# Editing an antibody against a Methanothrix PqqD family protein

The target is a PqqD family protein from Methanothrix, possibly a single domain of it. The binding site spans helices, strands and loops, and mixes hydrophobic side chains with acidic ones. The binder is an antibody Fv, numbered sequentially along each chain.

Target sequence: MDTKETIHKCSNIKRRDTGSHLILFSLDTGMLLEFNFTAKFIWDICDGRTVEDIQALYAQEFEIGMDDAKSDVEDIIQILKTKGYVS

Starting antibody: VH: QVHLQQSGAELLRPGTSVKMSCKASGYSFTYYNMGWTKQRPGHGLEWIGDIIPYNGNTNYNEKFKGKATLTADKSSSTAYMQFSSLTSEDSAIYYCARADPKFFIIEPYDYWGQGTSVTVSS VL: DIILTQDELSNPVTSGESVSISCRSSKSAPLYGGYTSLNWFLQRPGQSPQLLIYLASYRFSGVSDRFSGSGSGTDFTLEISRVKAEDVGVYYCQQTLSGLSTFGGGTKLEIK

Modelled complex:
């Protein structure tokens, strides 16, 4: 994944926050995805940011090493791309 | 290295309560979820609930609501489980285990504590 | 509520043979972020459980390639090839639905 790539939220996403986790429904794909606190954080900060910036913010927020943050953020973003939530 | 150190064995009377601990080391305590299980002698594993130390949110097996209380102390990297109104049915080994948060709501418990033995006798 | 059913093995297993352990869910396992919510654990006598397989088919770090997981929907299988004495214990499947976890009843593996 190109870490200088800028992430954009897809349109037509319906959001529901249950308090414990986030639910996103894509009107384009018909898919419903439940987000835990880490994926929710990425969703809330990702629009208009590079993967590299998202990785840095993630590492700071969760107080983890940068190598772990890079790996975890890439995995989560790849799922969001594949499932039609970001581009 | 990831390590979960649980508090020592407890011998308790019916009707009392107990608070056991699970001290985490070798990883970011607030980033990983912490789950708790019960295992009675000769029985299988029974999920009690979990806690997210990052925000304090909990989920409980309905069977244990009002019975178990899960808390976490970020400053000491320690998770706690308190059981109330003890009976002989609470005699078991209790395990804590951490779960990788990147798999959304799925909780693959990758590292387990050694267990806390609780014996409730009259 | 999800119920995970694990069958008993009918006979002790001969060392070096392969064994299949089943786990059946009362409801189709939902996908969370494209992952199947099914994990496998081994508990050796006198020890804490240890993770073997997560997300139905992924081996946890350090787990022998003699262990493999498969399945989807309601039917899941753990395969153990070339069974060794160290494989003796109880195998549990686990599933999470909407933040709530459930363990199967366990399947005891014995070697004759």
């Amino acid at each position: 994944m190109d870490t200088k790539e800028t992430i954009h939220k897809c349109s037509n996403i319906k959001r529901r926050d249950t308090g414990s986790h986030l639910i996103l429904f894509s009107l384009d794909t018909g898919m419903l995805l439940e987000f835990n606190f880490t994926a929710k954080f990425i969703w809330d900060i990702c629009d208009g940011r590079t993967v590299e910036d998202i990785q840095a913010l993630y590492a700071q927020e969760f107080e983890i090493g940068m190598d772990d943050a890079k790996s975890d953020v890439e995995d989560i973003i790849q799922i969001l791309k594949t499932k039609g939530y970001v581009s | 290295q990831v390590h979960l150190q649980q508090s020592g064995a407890e011998l308790l009377r019916p009707g009392t309560s107990v608070k056991m601990s699970c001290k985490a080391s070798g990883y970011s305590f607030t980033y990983y979820n912490m789950g708790w299980t019960k295992q009675r002698p000769g029985h299988g594993l029974e999920w009690i609930g979990d806690i997210i130390p990052y925000n304090g949110n909990t989920n409980y097996n309905e069977k244990f609501k009002g019975k178990a209380t899960l808390t976490a102390d970020k400053s000491s990297s320690t998770a706690y489980m308190q059981f109330s109104s003890l009976t002989s049915e609470d005699s078991a080994i209790y395990y804590c285990a951490r779960a990788d948060p990147k798999f959304f709501i799925i909780e693959p418990y990758d590292y387990w504590g050694q267990g806390t033995s609780v014996t409730v006798s009259s | 509520d999800i119920i995970l059913t694990q069958d008993e093995l009918s006979n002790p297993v001969t060392s070096g043979e392969s064994v299949s352990i089943s786990c059946r869910s009362s409801k189709s396992a939902p996908l969370y972020g494209g992952y199947t919510s099914l994990n496998w654990f081994l508990q050796r006598p006198g020890q804490s459980p240890q993770l073997l397989i997560y997300l139905a088919s992924y081996r946890f770090s350090g787990v022998s390639d003699r262990f493999s997981g498969s399945g989807s929907g309601t039917d899941f299988t753990l395969e153990i090839s070339r069974v060794k004495a160290e494989d003796v214990g109880v195998y549990y499947c686990q599933q999470t639905l909407s933040g709530l976890s459930t363990f199967g009843g366990g399947t005891k593996l014995e070697i004759k």

All structures and changes in binding described here come from computation, not experiment. Each round edits the parent sequence, meaning the best design so far.

## Round 1: heavy-chain 31 and light-chain 32

We put lysine in place of heavy-chain Tyr31 and leucine in place of light-chain Tyr32. Tyr31 lies against target Thr38, Tyr58, Phe62 and Ile64 and hydrogen-bonds to Tyr58 and Asp72, while Tyr32 touches target Glu34.

Our model suggests that the pair greatly enhances recognition of the target, and both edits are carried forward. Lys31 keeps the packing and forms a salt bridge with Asp72, and Leu32 extends its reach to target Leu32 and Leu33. Charge pairing and hydrophobic contact could each contribute.

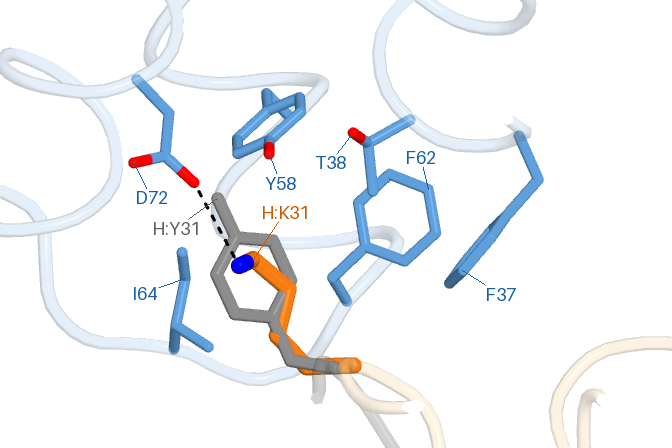
Lysine (orange) in place of heavy-chain Tyr31 (gray), with target Tyr58, Phe62 and Asp72 (blue). Dashes in these pictures mark polar contacts in a single prediction; the discussion ignores those that don't recur across predictions.

## Round 2: heavy-chain 54 and light-chain 99

Serine goes in place of heavy-chain Tyr54, and threonine in place of light-chain Gly99. Tyr54 rests on target Phe37, Glu61 and Phe62 and hydrogen-bonds to Glu61; Gly99 has no lasting contact.

Predicted binding weakens sharply, so the parent stays. The complex cannot be modelled reliably. Losing the aromatic ring is a plausible cause, though the threonine may also matter.

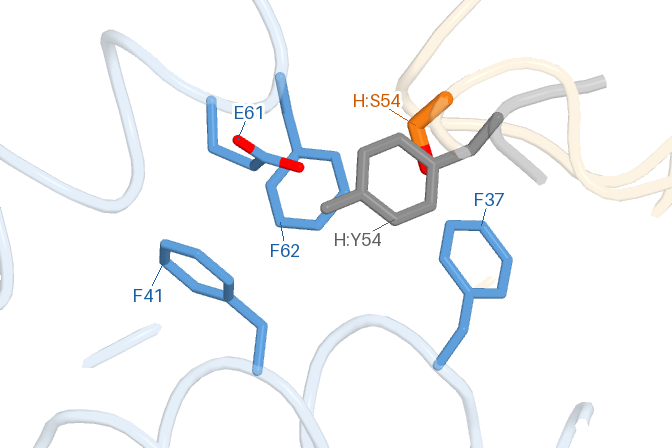
Serine in place of heavy-chain Tyr54, with target Phe37, Glu61 and Phe62.

## Round 3: heavy-chain 30 and light-chain 33

We try tyrosine in place of heavy-chain Thr30, which grazes target Phe37 and Phe62, and arginine in place of light-chain Gly33, which grazes target Lys83.

So edited, the antibody is expected to bind less strongly, and neither edit is kept. Tyr30 still only brushes the phenylalanines, and Arg33 finds no stable partner. These contacts do not explain the decline.

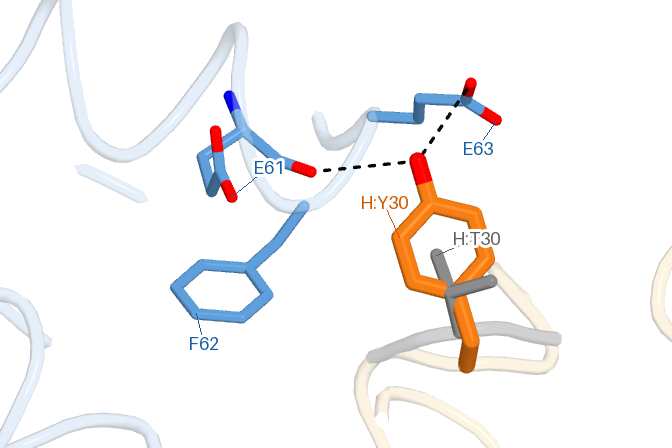
Tyrosine in place of heavy-chain Thr30, with target Glu61, Phe62 and Glu63.

## Round 4: heavy-chain 54 and 104

This round puts lysine in place of heavy-chain Tyr54 and tyrosine in place of heavy-chain Phe104. Tyr54 covers target Phe37, Glu61 and Phe62. Phe104 sits against target Phe35, Ala39 and Ile79, with backbone hydrogen bonding to Asn36.

The sequence containing both binds much more loosely in the model and is dropped. Lys54 forms a salt bridge with Glu61 but leaves Phe37. Tyr104 trades Ala39 for target Leu33 and brings a hydroxyl to a hydrophobic patch. Either could be costly.

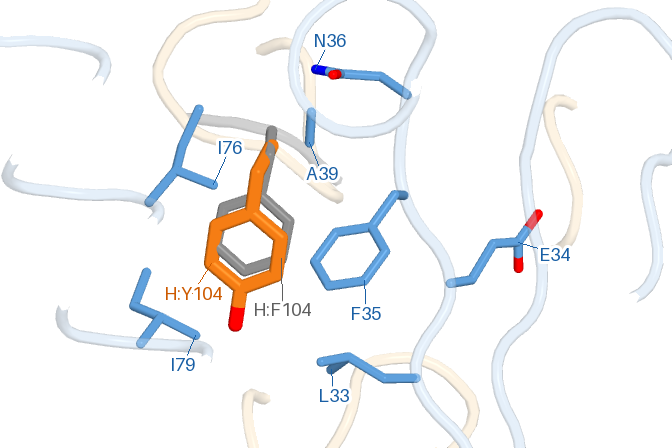
Tyrosine in place of heavy-chain Phe104, with target Leu33, Phe35 and Ile79.

## Round 5: heavy-chain 28

Asparagine goes in place of heavy-chain Ser28, which hydrogen-bonds to the backbone of target Phe62 and Glu63.

The edit greatly weakens computed binding and is discarded. Asn28 touches target Ile64 instead, and heavy-chain Lys31 loses contact with target Thr38 and Phe62. A larger side chain may fit poorly so close to the target's backbone.

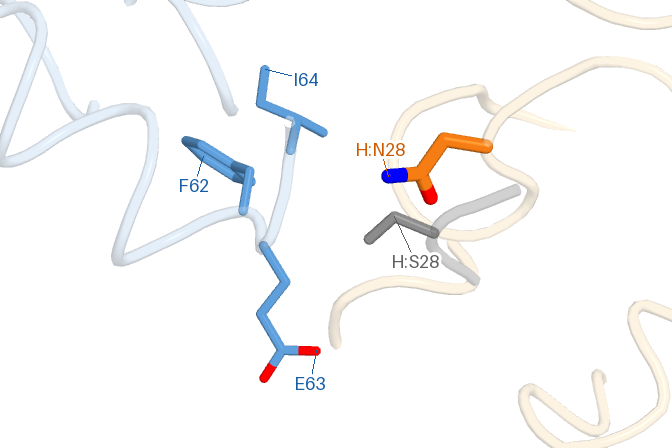
Asparagine in place of heavy-chain Ser28, with target Phe62, Glu63 and Ile64.

## Round 6: heavy-chain 54

We put arginine in place of heavy-chain Tyr54, the partner of target Phe37, Glu61 and Phe62.

By prediction, this variant should bind far less tightly than the parent, which stays. No dependable arrangement of the complex emerges. A positive charge near Glu61 apparently cannot substitute for a ring against the phenylalanines.

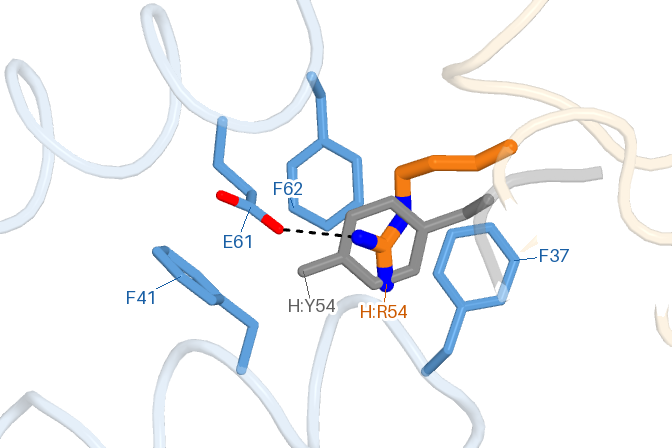
Arginine in place of heavy-chain Tyr54, with target Phe37, Glu61 and Phe62.

## Round 7: heavy-chain 57

Tyrosine goes in place of heavy-chain Asn57, which hydrogen-bonds to the backbone of target Gly19.

Our model suggests that this enhances recognition, and Tyr57 joins the parent sequence. It gives up the hydrogen bond and lies against Gly19, while heavy-chain Asn33 gains contact with target Phe37. Glycine leaves its backbone exposed, which probably suits a flat ring.

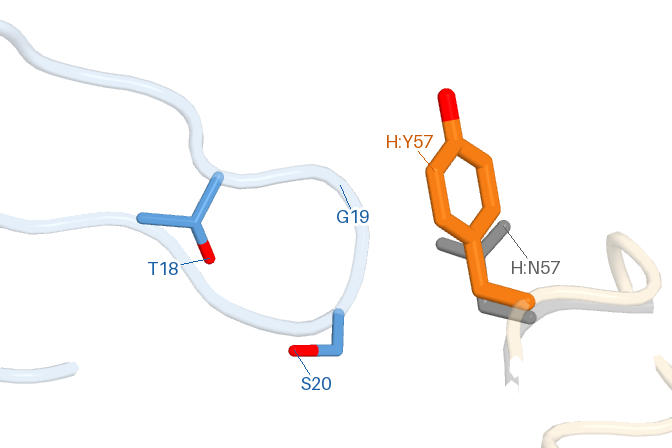
Tyrosine in place of heavy-chain Asn57, with target Thr18, Gly19 and Ser20.

## Round 8: heavy-chain 28 and 107

We try histidine in place of heavy-chain Ser28 and glutamine in place of heavy-chain Glu107. Ser28 hydrogen-bonds to the backbone of target Phe62, and Glu107 touches target Asn36.

Together they weaken predicted binding greatly and are set aside. His28 shifts to target Ile64, Gln107 has no consistent contact, and heavy-chain Lys31 again loses target Thr38 and Phe62. The resemblance to round 5 points toward position 28, without clearing the glutamine.

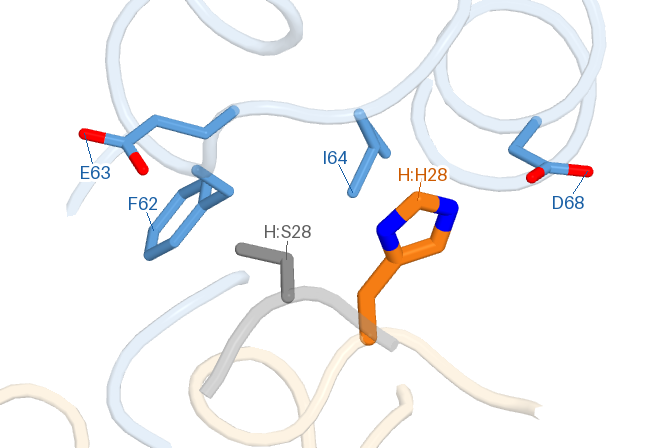
Histidine in place of heavy-chain Ser28, with target Phe62, Glu63 and Ile64.

## Round 9: heavy-chain 103 and 104

Lysine goes in place of heavy-chain Phe103, and leucine in place of heavy-chain Phe104. Phe103 offers only a backbone hydrogen bond to target Asn36. Phe104 also bonds to Asn36 and nestles among target Leu33, Phe35, Ala39, Ile76, Ile79 and Leu80.

With these edits the antibody is expected to bind more strongly, and both are adopted. Lys103 keeps its backbone bond, touches Ile79 and forms a salt bridge with target Asp75. Leu104 retains only Leu33, Phe35 and Ile79. The new charge pair may outweigh the reduced packing, but neither edit is tested alone.

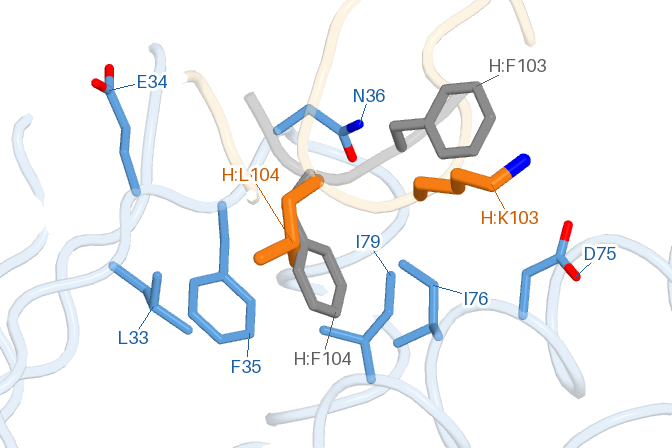
Lysine in place of heavy-chain Phe103 and leucine in place of Phe104, with target Phe35, Asp75 and Ile79.

## Round 10: heavy-chain 54

We put leucine in place of heavy-chain Tyr54, which still contacts target Phe37, Glu61 and Phe62.

The modelled antibody binds much more loosely, so tyrosine stays. Leu54 touches only Phe62. Hydrophobicity alone seems insufficient: tyrosine spans both phenylalanines and also hydrogen-bonds to Glu61.

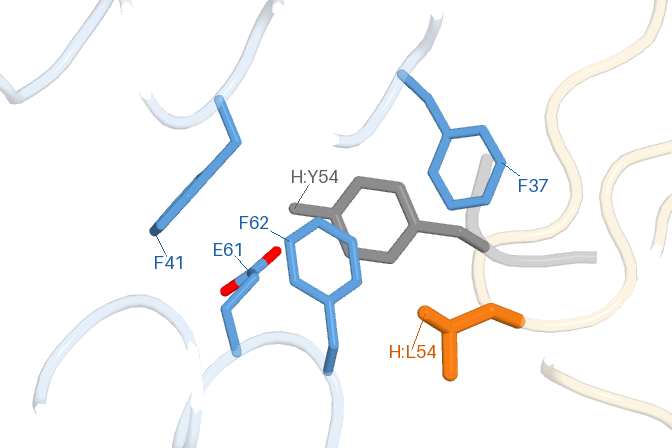
Leucine in place of heavy-chain Tyr54, with target Phe37, Glu61 and Phe62.

## Round 11: heavy-chain 101

Arginine goes in place of heavy-chain Pro101, which fits against target Asn36, Phe37 and Thr38 and hydrogen-bonds to Thr38 through its backbone.

The edit weakens computed binding severely and is not kept. Arg101 still contacts Asn36 and Thr38 but loses Phe37, and heavy-chain Lys31 slips off target Thr38 and Tyr58. Compact, rigid proline probably shapes the loop while leaving room for Lys31.

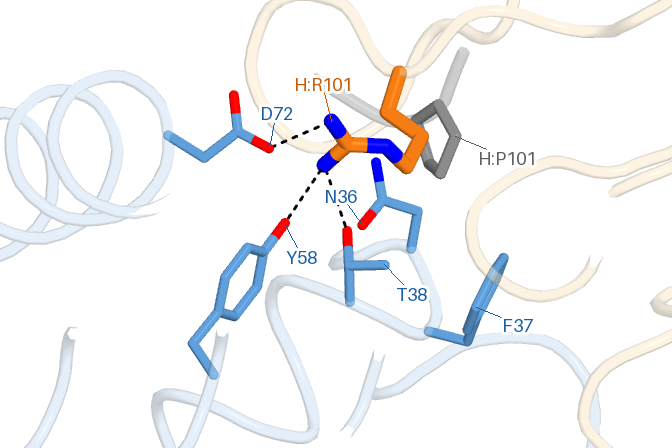
Arginine in place of heavy-chain Pro101, with target Asn36, Phe37 and Thr38.

## Round 12: heavy-chain 31

We put tyrosine back in place of heavy-chain Lys31, which packs against target Thr38, Tyr58, Phe62 and Ile64 and pairs with Asp72.

This variant should bind far less tightly, according to the model, so lysine remains. Tyr31 touches the same residues but offers hydrogen bonds to Tyr58 and Asp72 instead of a salt bridge. This reversal isolates position 31 and suggests that its charge matters.

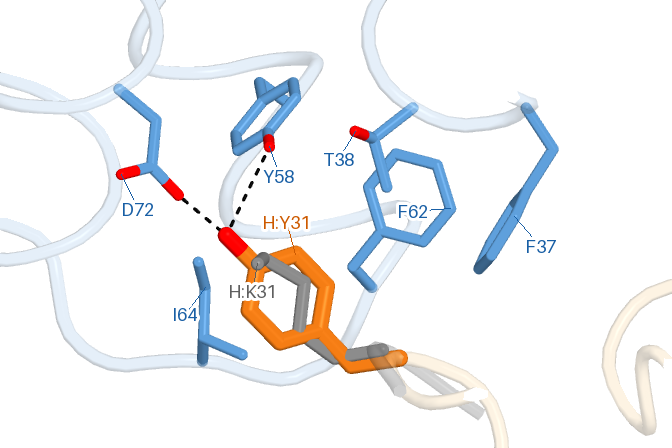
Tyrosine in place of heavy-chain Lys31, with target Tyr58, Phe62 and Asp72.

## Round 13: heavy-chain 28

The current parent receives asparagine in place of heavy-chain Ser28, which hydrogen-bonds to the backbone of target Phe62 and touches Glu63.

Our model suggests that this strongly hinders recognition, and serine stays. This time Asn28 does bond to the backbone of Phe62 and Glu63, so missing hydrogen bonds cannot be the whole explanation. Heavy-chain Lys102 loses its salt bridge with target Asp72, hinting that the extra bulk shifts the interface.

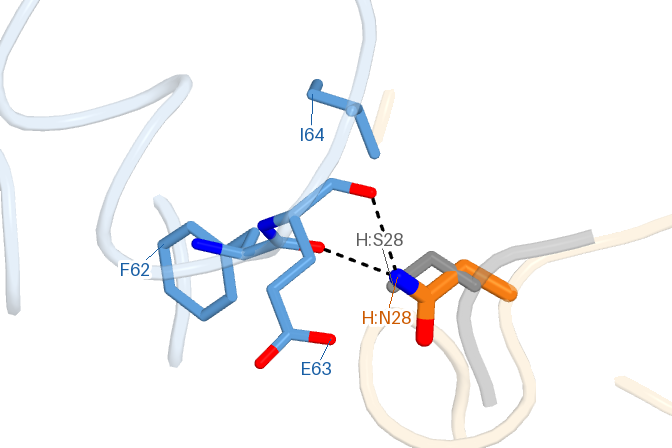
Asparagine in place of heavy-chain Ser28, with target Phe62, Glu63 and Ile64.

## Round 14: heavy-chain 30

Valine goes in place of heavy-chain Thr30, which only skims target Phe37 and Phe62.

The edit strengthens predicted binding and enters the parent sequence. Val30 settles against target Phe62 and Glu63, and heavy-chain Ser28 adds a hydrogen bond to the Glu63 backbone. Exchanging a hydroxyl for a methyl group likely improves packing without adding much bulk.

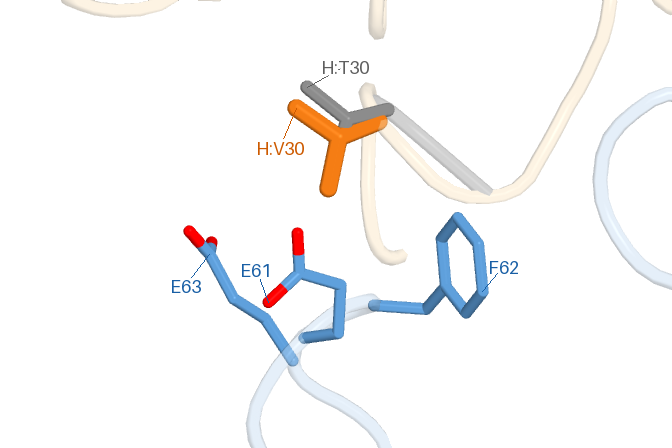
Valine in place of heavy-chain Thr30, with target Glu61, Phe62 and Glu63.

## Round 15: heavy-chain 103 and 104

We try tyrosine in place of heavy-chain Lys103 and methionine in place of heavy-chain Leu104. Lys103 engages target Asn36, Asp75 and Ile79, and Leu104 touches target Leu33, Phe35 and Ile79.

The antibody is expected to bind less strongly, so the parent stays. Met104 leaves Leu33 but adds target Ala39, Ile76 and backbone bonding to Asn36, whereas Tyr103 holds no steady contact. Losing the Asp75 salt bridge is a likely cause, though the edits are not separated.

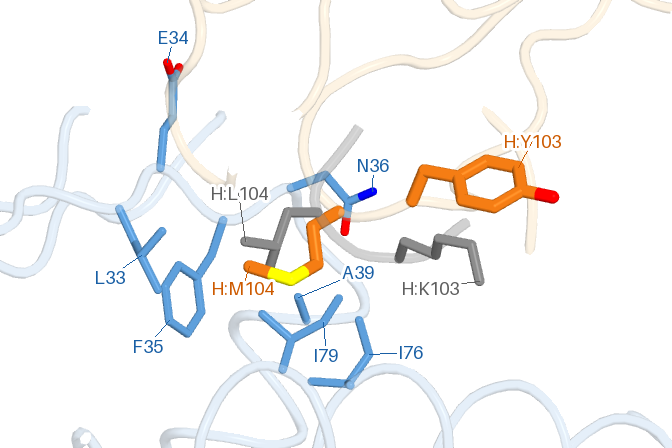
Tyrosine in place of heavy-chain Lys103 and methionine in place of Leu104, with target Phe35, Asn36 and Ile79.

## What this target wants from a binder

The best design comes from round 14 and is predicted to bind far better than the start, with a confidently modelled interface. It carries heavy-chain Val30, Lys31, Tyr57, Lys103 and Leu104, plus light-chain Leu32.

Final antibody: VH: QVHLQQSGAELLRPGTSVKMSCKASGYSFVKYNMGWTKQRPGHGLEWIGDIIPYNGYTNYNEKFKGKATLTADKSSSTAYMQFSSLTSEDSAIYYCARADPKKLIIEPYDYWGQGTSVTVSS VL: DIILTQDELSNPVTSGESVSISCRSSKSAPLLGGYTSLNWFLQRPGQSPQLLIYLASYRFSGVSDRFSGSGSGTDFTLEISRVKAEDVGVYYCQQTLSGLSTFGGGTKLEIK

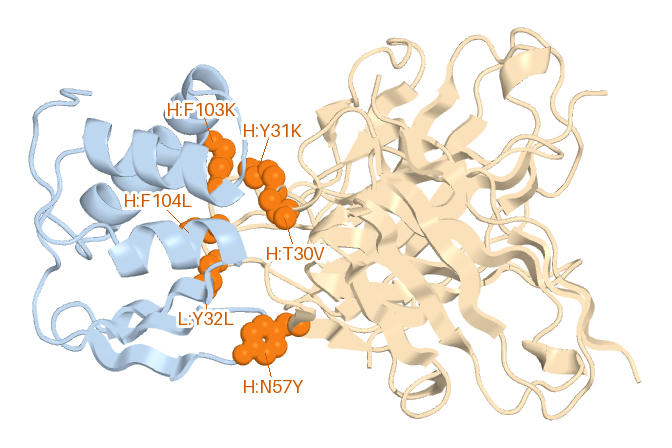
The final complex, with the target pale blue, the antibody pale orange and side chains that differ from the start as orange spheres.

The predictions favor heavy-chain lysines facing the target's aspartates: positions 31 and 102 at Asp72, and 103 at Asp75, with the firmest evidence for 31. Around target Phe37 and the Glu61–Glu63 stretch, they favor heavy-chain tyrosine at 54, a small serine at 28, valine at 30 and rigid proline at 101. Heavy-chain Tyr57 suits the target's Gly19 loop. Leucines at heavy-chain 104 and light-chain 32 cover the hydrophobic surface around target Leu33, though neither is tested alone.

The predictions disfavor enlarging heavy-chain Ser28, putting arginine at heavy-chain 101, and giving up heavy-chain Tyr54, even for a positive charge that could pair with target Glu61.